# Mutating a nanobody against a VRR-NUC domain protein

The target was a VRR-NUC domain-containing protein from Candidatus Marsarchaeota, and the binder was a 121-residue nanobody.

Target sequence: MSNYTKGRAREYRVKKKLEEEGALWVVRSYGSHGLFDLTAVFPDGTRLIQVKKDYMSPKERRKLEAFARRLRAKNISVEVWFTSPRLRVERFRGSP

Starting design: QVQLQESGGGLVQAGGSLRLSCAASGRTSSIIEMGWFRQAPGKEREFVAAIEWRGGDTNYADSVKGRFTISRDNAKNTVYLQMNSLKPEDTAVYYCAAYARERGGYALVYWGQGTQVTVSS

Modelled complex:
Amino acid sequence: MSNYTKGRAREYRVKKKLEEEGALWVVRSYGSHGLFDLTAVFPDGTRLIQVKKDYMSPKERRKLEAFARRLRAKNISVEVWFTSPRLRVERFRGSP
Amino acid sequence: QVQLQESGGGLVQAGGSLRLSCAASGRTSSIIEMGWFRQAPGKEREFVAAIEWRGGDTNYADSVKGRFTISRDNAKNTVYLQMNSLKPEDTAVYYCAAYARERGGYALVYWGQGTQVTVSS
């Protein structure tokens, strides 16, 4: 399922914004066991992105925080993008 | 890990054609999507084309639509880029990329070493 053959309004809005910010490639996660809706590749790193309308439960937040702590690759960020009422980004940083 | 090796680059006159190949090895069952990028001297690397590995859906940069065709041979773990009606502006190092699953529920992009394409006027 490519970005151009399936319409997902929130994901497409985020994809467009990422491209405007300089992303080389924004790829949808396909039916995987992953936590993320999009992977965005930039010249200087990779962003792993979950897309939400306007809310993230405390349980879901804890899953992302735990994942970010386990991730040891440099130049990879874990982000949640909220699309309502406007685009807002929250980044999760792993503890050393 | 996925390793990528490009081939098929070279020198060609404007209006000509080339076919690039990119063979994937390693954890190839983890590949979700493959694509081609290019980088001209002094410029940033830019997207050219991509193909979803299972479904075969394709996507192209506007600058190459109608001239370039991406295809795959899943049995050989290989992606191809057929480049027709080449222009001097297509001169660049062409990089293969693979978007592949990692353990732990995420995916990353792996890059090849690149192959030079030079289009003379």

All structures and outcomes here are model predictions, and none was tested by experiment. Residues are numbered sequentially along each chain, not by an antibody scheme.

In the starting design, binder residues Glu33, Phe37, Ala50, Ala97, Tyr99 and Val109 gathered around Trp25 on a target strand. From CDR3, Tyr106 lay against a hydrophobic patch of target Phe36, Leu48, Phe67 and Leu71, while Leu108 touched target Ile76 and Gly105 shared a backbone hydrogen bond with target Leu35. Ile32 in CDR1 met Tyr30 on a target loop.

## 1. p.Tyr99Phe

This mutation removed the hydroxyl from CDR3 Tyr99, which touched target Trp25, Val27 and Thr39 and hydrogen-bonded to Thr39. Predicted affinity stayed about the same, and the starting design was retained.

Phe99 lost the hydrogen bond but added contacts with target Arg28 and Ser29. Either the bond contributed little or the new packing offset its loss.

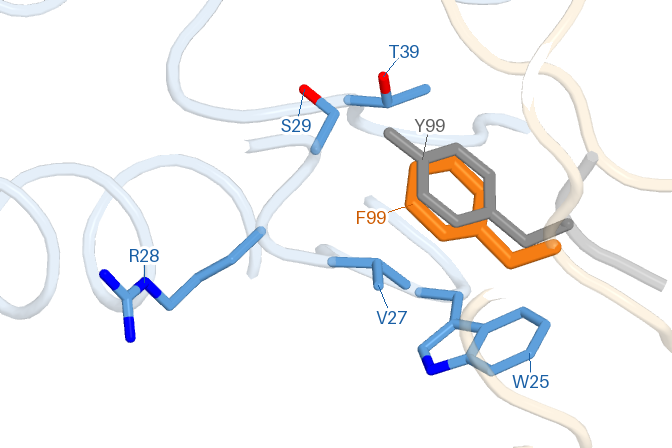
Binder p.Tyr99Phe, with the old side chain gray, the new one orange, and target Trp25, Val27, Arg28, Ser29 and Thr39 blue. These views use one predicted model apiece and draw its polar contacts as dashes; the text follows the consensus of the predictions, so the two can differ.

## 2. p.Ile32Thr

Ile32, resting against target Tyr30, became the smaller, more polar threonine. The variant lost predicted affinity and was dropped.

Thr32 still touched Tyr30, but the backbone bond between binder Gly105 and target Leu35 disappeared. Threonine may have offered the ring less nonpolar surface, or shifted how the binder sat.

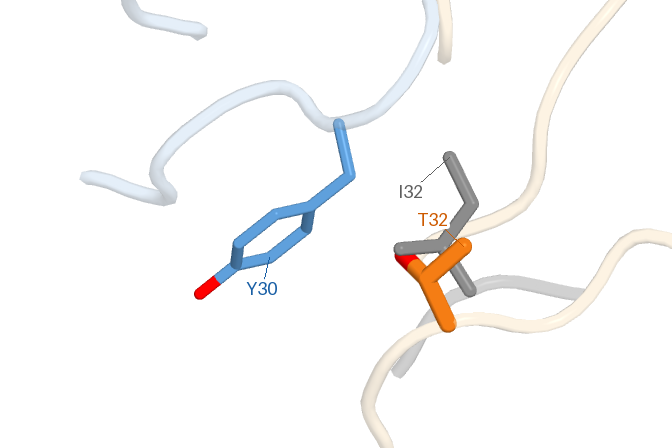
Binder p.Ile32Thr beside target Tyr30.

## 3. p.Ala97Phe

Ala97, at the base of CDR3 against target Trp25, was given an aromatic ring. The change decreased modelled affinity, so alanine stayed.

Phe97 still met Trp25, and new contacts formed with target Leu24 and Thr46. However, binder Ala50 left Trp25, binder Tyr106 left target Phe36, and Gly105 lost its backbone bond. The bulk probably pushed the binder into a poorer position.

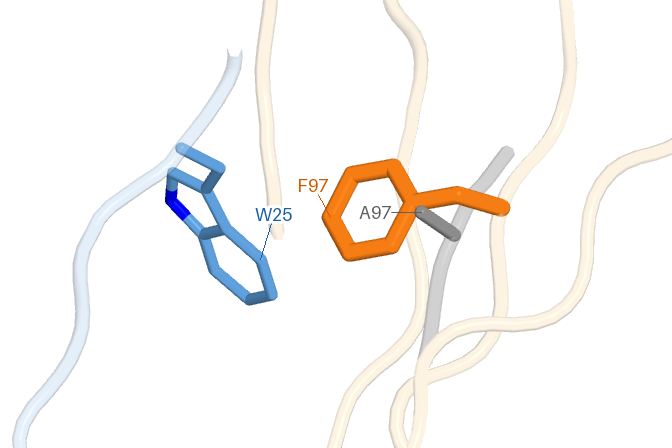
Binder p.Ala97Phe beside target Trp25.

## 4. p.Ala107Gly

CDR3 Ala107, which only grazed target Thr39 and Leu48, lost its methyl group. Predicted affinity went up, and this candidate became the best design so far.

Gly107 grazed the same residues, so the contacts did not explain the gain. Glycine's backbone freedom may have let the loop settle more comfortably.

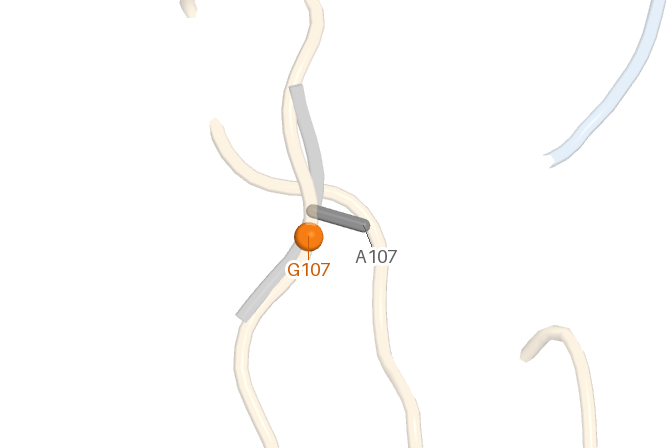
Binder p.Ala107Gly, with no target residue near enough to draw.

## 5. p.Glu33Arg/p.Leu108Val

In the design now carrying Gly107, CDR1 Glu33 lay against target Trp25 and CDR3 Leu108 against target Thr46. With one reversed in charge and the other shortened, the binder lost predicted affinity, and neither mutation was kept.

Arg33 traded its Trp25 contact for a hydrogen bond to the backbone of target Arg28, while Val108 only brushed target Ile76. Lost packing at either site could have outweighed the new bond.

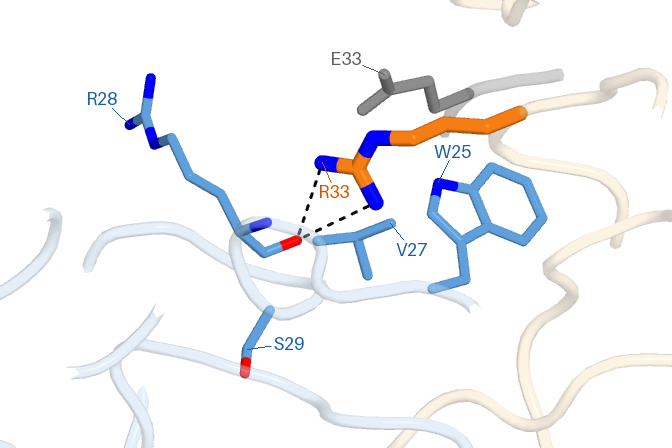
Binder p.Glu33Arg with target Trp25, Val27, Arg28 and Ser29.

## 6. p.Tyr106Trp

Tryptophan replaced Tyr106, which sat against target Phe36, Leu48, Phe67 and Leu71. The change sharply decreased computed affinity and was discarded.

Trp106 touched the same residues, leaving no obvious cause in the contacts. Its larger ring system may have fitted the patch poorly or strained the loop.

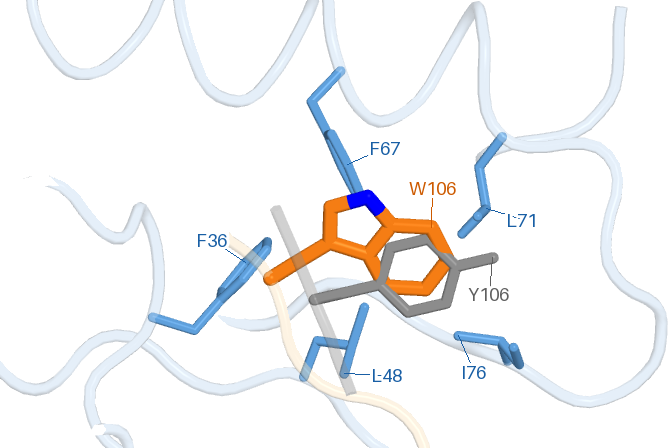
Binder p.Tyr106Trp with target Phe36, Leu48, Phe67, Leu71 and Ile76.

## 7. p.Gly105Phe/p.Tyr106Ser

This candidate added a ring at Gly105, which skimmed target Tyr30, Gly34, Leu35 and Phe36, and removed the ring that Tyr106 laid on the hydrophobic patch. Predicted affinity fell steeply, and the pair was dropped.

The binder could not be placed reliably, so new contacts were unknown. Crowding at 105, lost glycine flexibility or an uncovered patch could each have contributed.

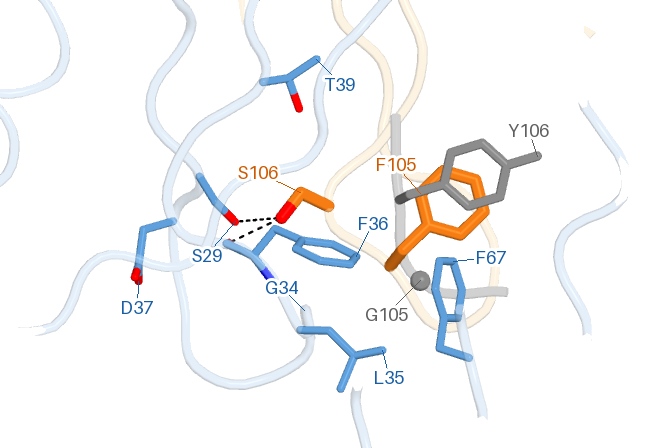
Binder p.Gly105Phe/p.Tyr106Ser with target Ser29, Gly34, Leu35, Phe36, Asp37, Thr39 and Phe67.

## 8. p.Ala98Arg/p.Tyr99Arg

Arginines replaced CDR3 Ala98, which scarcely reached target Trp25, and Tyr99, which contacted target Trp25, Val27, Ser29 and Thr39. The variant lost much of its predicted affinity and was set aside.

No dependable binding arrangement emerged. Adjacent long, positive side chains probably suited this largely nonpolar surface poorly, though their effects could not be separated.

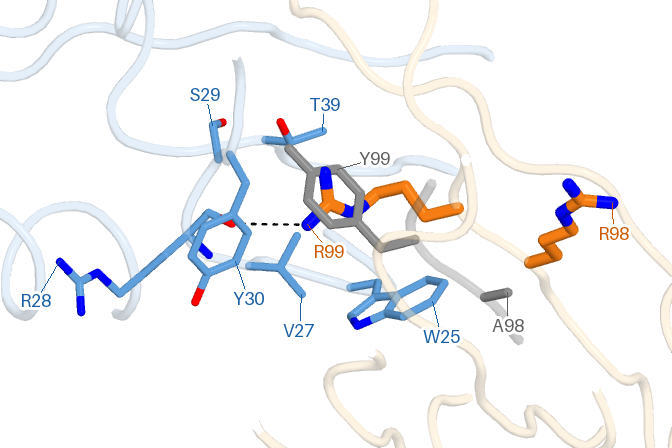
Binder p.Ala98Arg/p.Tyr99Arg with target Trp25, Val27, Arg28, Ser29, Tyr30 and Thr39.

## 9. p.Tyr106Lys

Tyr106, still against target Phe36, Leu48, Phe67 and Leu71, became lysine. The change greatly decreased expected affinity, so tyrosine remained.

The model left the binder's position uncertain. Burying lysine's positive charge among these nonpolar side chains was plausibly too costly.

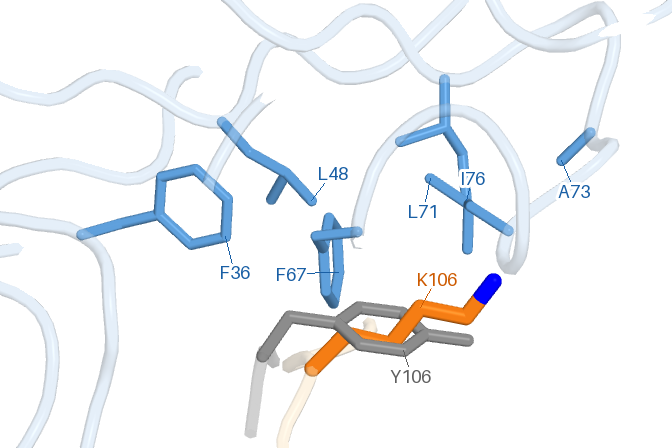
The p.Tyr106Lys variant laid onto the earlier design's pose, with target Phe36, Leu48, Phe67, Leu71, Ala73 and Ile76.

## 10. p.Tyr99Ile

A branched aliphatic side chain replaced Tyr99, which touched target Trp25, Val27, Ser29 and Thr39 and hydrogen-bonded to the last. Predicted affinity rose, and Ile99 joined Gly107 in the best design so far.

Ile99 contacted only Trp25 and Val27, but its neighbours adjusted. Binder Glu33 gained a hydrogen bond to Trp25 and packing against Val27, and binder Ile32 moved from target Tyr30 to Ser29. The smaller residue seemed to make room for CDR1 to engage.

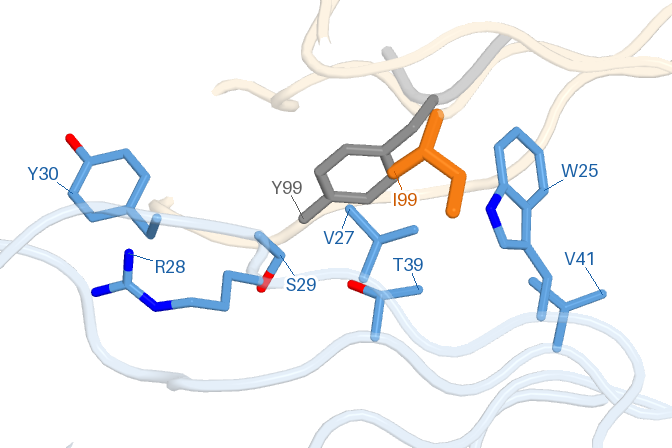
Binder p.Tyr99Ile with target Trp25, Val27, Arg28, Ser29, Tyr30, Thr39 and Val41.

## 11. p.Tyr106Lys

Lysine was tried at 106 in the Ile99 background, where Tyr106 touched target Phe36, Leu48 and Phe67. The variant suffered a large loss of predicted affinity and was dropped.

Lys106 merely brushed target Leu71. Binder Ile32 also left target Ser29, Val109 left target Trp25, and Gly107 lost a backbone hydrogen bond it had by then formed with target Thr39. Lysine apparently avoided the patch, loosening the wider interface.

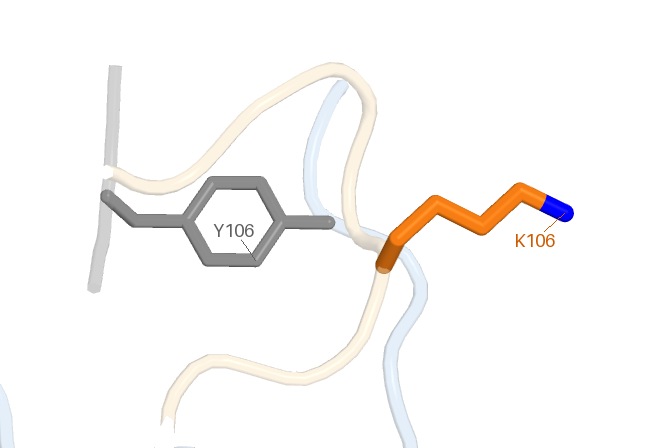
Binder p.Tyr106Lys, with the old binder laid onto the new pose and no target residue near enough to draw.

## 12. p.Gly35Lys/p.Tyr106Ser

CDR1 Gly35, in marginal contact with target Trp25, became lysine, while Tyr106 on the hydrophobic patch became serine. Together they greatly decreased modelled affinity, and neither was kept.

No trustworthy complex was predicted. Lysine may have crowded the residues around Trp25, and serine may have been too short to cover the patch.

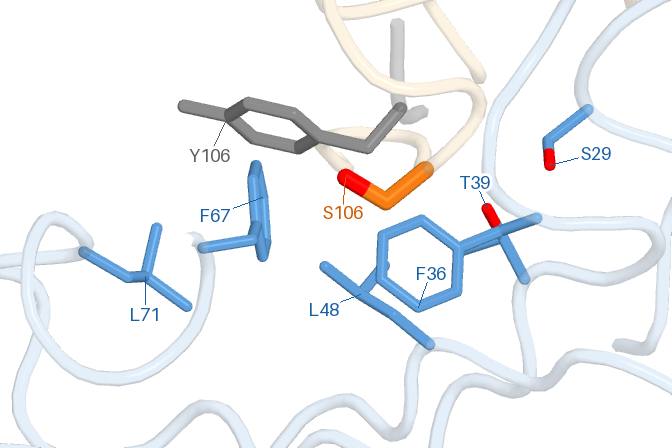
Binder p.Tyr106Ser, with the variant laid onto the earlier design's pose beside target Ser29, Phe36, Thr39, Leu48, Phe67 and Leu71.

## 13. p.Ile99Phe

An aromatic ring returned to position 99, where isoleucine touched target Trp25 and Val27. Predicted affinity dropped sharply, so Ile99 stayed.

Phe99 kept both contacts and added target Thr39. Yet binder Glu33 lost its Trp25 hydrogen bond and its Val27 contact, and Ile32 left target Ser29. This reversal of the gains in candidate 10 supported the idea that a ring here hindered CDR1.

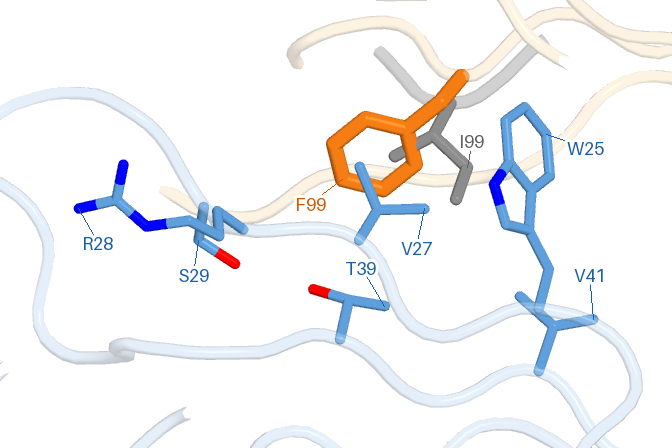
Binder p.Ile99Phe with target Trp25, Val27, Arg28, Ser29, Thr39 and Val41.

## 14. p.Ile32Asp/p.Ala98Val

Ile32, against target Ser29, became aspartate, and Ala98, at the fringe of target Trp25, became valine. The variant lost computed affinity and was discarded.

Asp32 met target Tyr30 through packing and a backbone hydrogen bond, while Val98 still hardly reached Trp25. Binder Arg54 also met Tyr30, and Ile99 reached target Thr39. The added contacts did not explain the loss; partial burial of a charge or crowding at 98 might have.

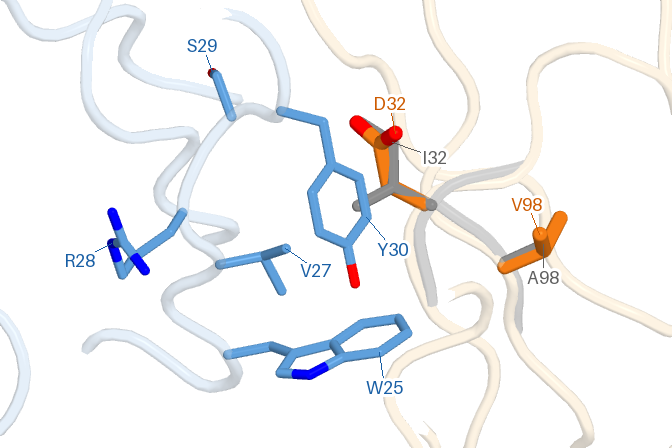
Binder p.Ile32Asp/p.Ala98Val with target Trp25, Val27, Arg28, Ser29 and Tyr30.

## 15. p.Tyr106Asn/p.Gly107Tyr

Asparagine replaced Tyr106 on target Phe36, Leu48 and Phe67, and tyrosine replaced Gly107, whose backbone bonded to target Thr39. Predicted affinity went far down, and the pair was dropped.

The model found no convincing placement. A short polar residue at 106, a bulky one at 107, or both may have unseated the loop.

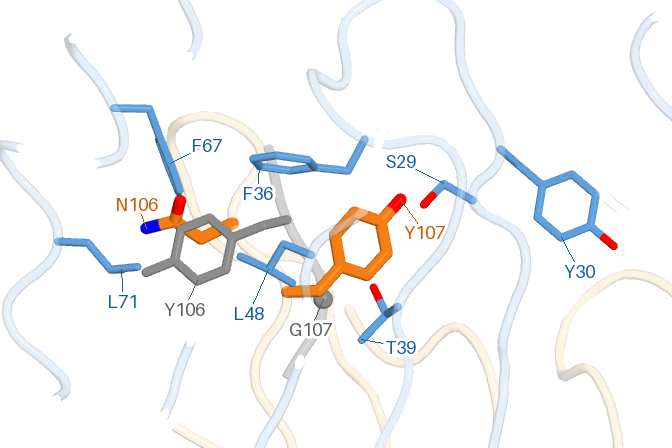
Binder p.Tyr106Asn/p.Gly107Tyr with target Ser29, Tyr30, Phe36, Thr39, Leu48, Phe67 and Leu71.

## 16. p.Tyr106Glu/p.Val109Pro

Glutamate replaced Tyr106 on target Phe36, Leu48 and Phe67, and proline replaced CDR3 Val109 on target Trp25 and Val41. The change increased predicted affinity, and both mutations entered the best design so far.

Glu106 kept tyrosine's partners, presumably through its methylene groups. Pro109 touched target Val41 and Thr46, and Ile99 reached target Thr39. Proline may have stiffened the loop, and a negative charge may have suited this basic target, but neither mutation was tested alone.

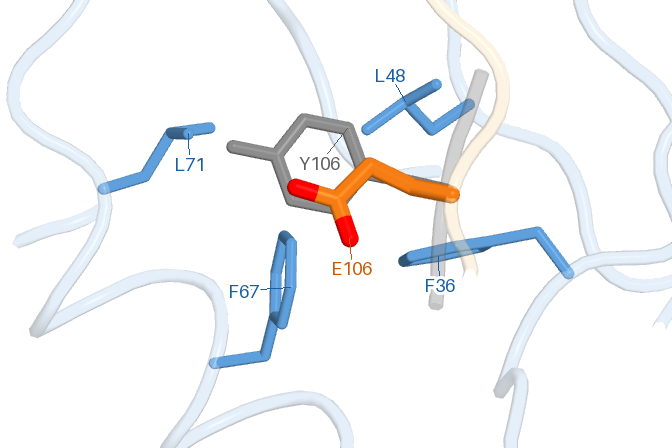
Binder p.Tyr106Glu with target Phe36, Leu48, Phe67 and Leu71.

## 17. p.Ile32Leu/p.Gly105Leu

Leucines replaced Ile32, which rested on target Ser29, and Gly105, which skimmed target Ser29 and Gly34. The variant lost modelled affinity and was not kept.

Leu32 shifted to target Tyr30, and Leu105 lay against target His33 and Gly34. The new packing may not have repaid the altered shape at 32 or the reduced backbone freedom at 105.

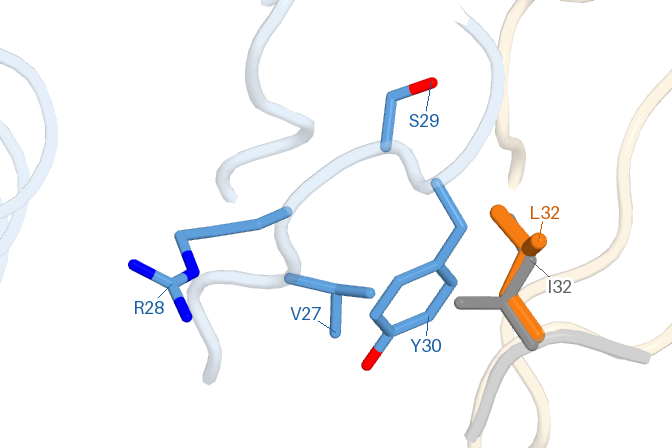
Binder p.Ile32Leu with target Val27, Arg28, Ser29 and Tyr30.

## 18. p.Ile99Val/p.Gly107Val

Valines replaced Ile99, on target Trp25, Val27 and Thr39, and Gly107, whose backbone bonded to Thr39. The change left predicted affinity about level, so the best design so far stood.

Val99 gave up Thr39, while Val107 kept the backbone bond and packed against target Ser29 and Thr39. CDR1 lost contacts with Ser29 and Val27, and binder Arg45 and Trp111 met target Leu24. Gains and losses may have cancelled.

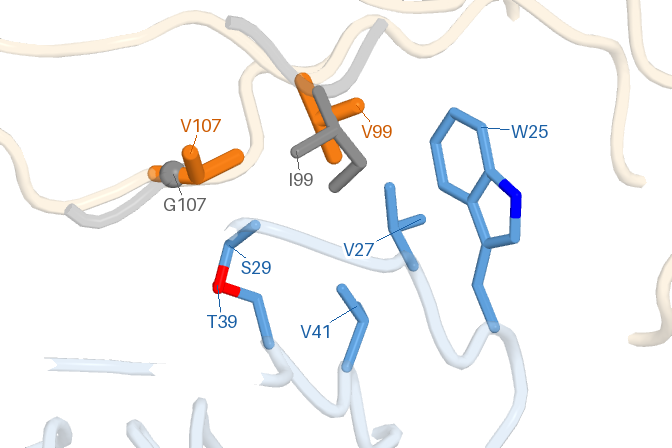
Binder p.Ile99Val/p.Gly107Val with target Trp25, Val27, Ser29, Thr39 and Val41.

## The final design and what the target favored

The best design overall carried p.Tyr99Ile/p.Tyr106Glu/p.Ala107Gly/p.Val109Pro. It was predicted to bind far better than the starting design, with a confidently modelled interface.

Final sequence: QVQLQESGGGLVQAGGSLRLSCAASGRTSSIIEMGWFRQAPGKEREFVAAIEWRGGDTNYADSVKGRFTISRDNAKNTVYLQMNSLKPEDTAVYYCAAIARERGGEGLPYWGQGTQVTVSS

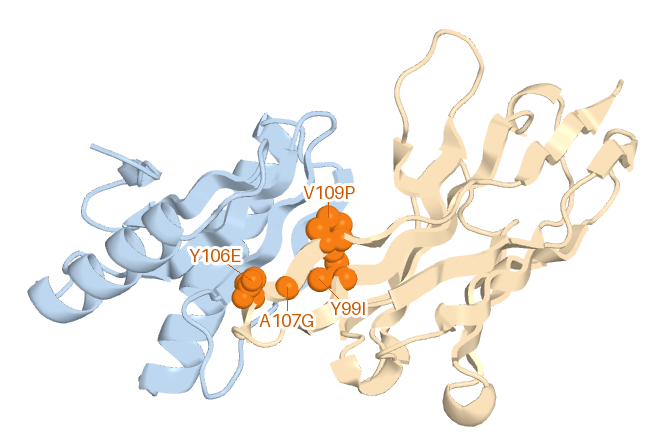
The whole final complex, with the target pale blue, the binder pale orange, and side chains that differ from the start as orange spheres.

The predictions favored a binder that surrounded target Trp25, here with Glu33, Phe37, Ala50, Ala97 and Ile99. Alanine did better than phenylalanine at 97. At 99, isoleucine did better than either ring tried, apparently by letting Glu33 hydrogen-bond to Trp25. On the neighbouring target loop, binder Ile32 touched Ser29 and Arg101 bonded to the backbone of Ser29 and Tyr30. Every candidate that replaced Ile32 fared worse.

Binder positions 106 to 109 carried the rest of the interface. At 106, the predictions favored a side chain able to lie against target Phe36, Leu48 and Phe67: tyrosine, or glutamate when paired with Pro109. Glycine was preferred to alanine at 107, although valine, alongside Val99, was tolerated and kept the backbone bond to target Thr39. Nonpolar Leu108 covered target Leu48 and Ile76, and Pro109 covered target Val41 and Thr46.

The predictions argued against lysine or tryptophan at 106. Serine or asparagine there, bulk at 105, tyrosine at 107, and positive charges near target Trp25 were also disfavored, though only in paired mutations that left the cause open. Extra contacts alone were a poor guide, since what a side chain allowed its neighbours to do often seemed to matter as much as what it touched.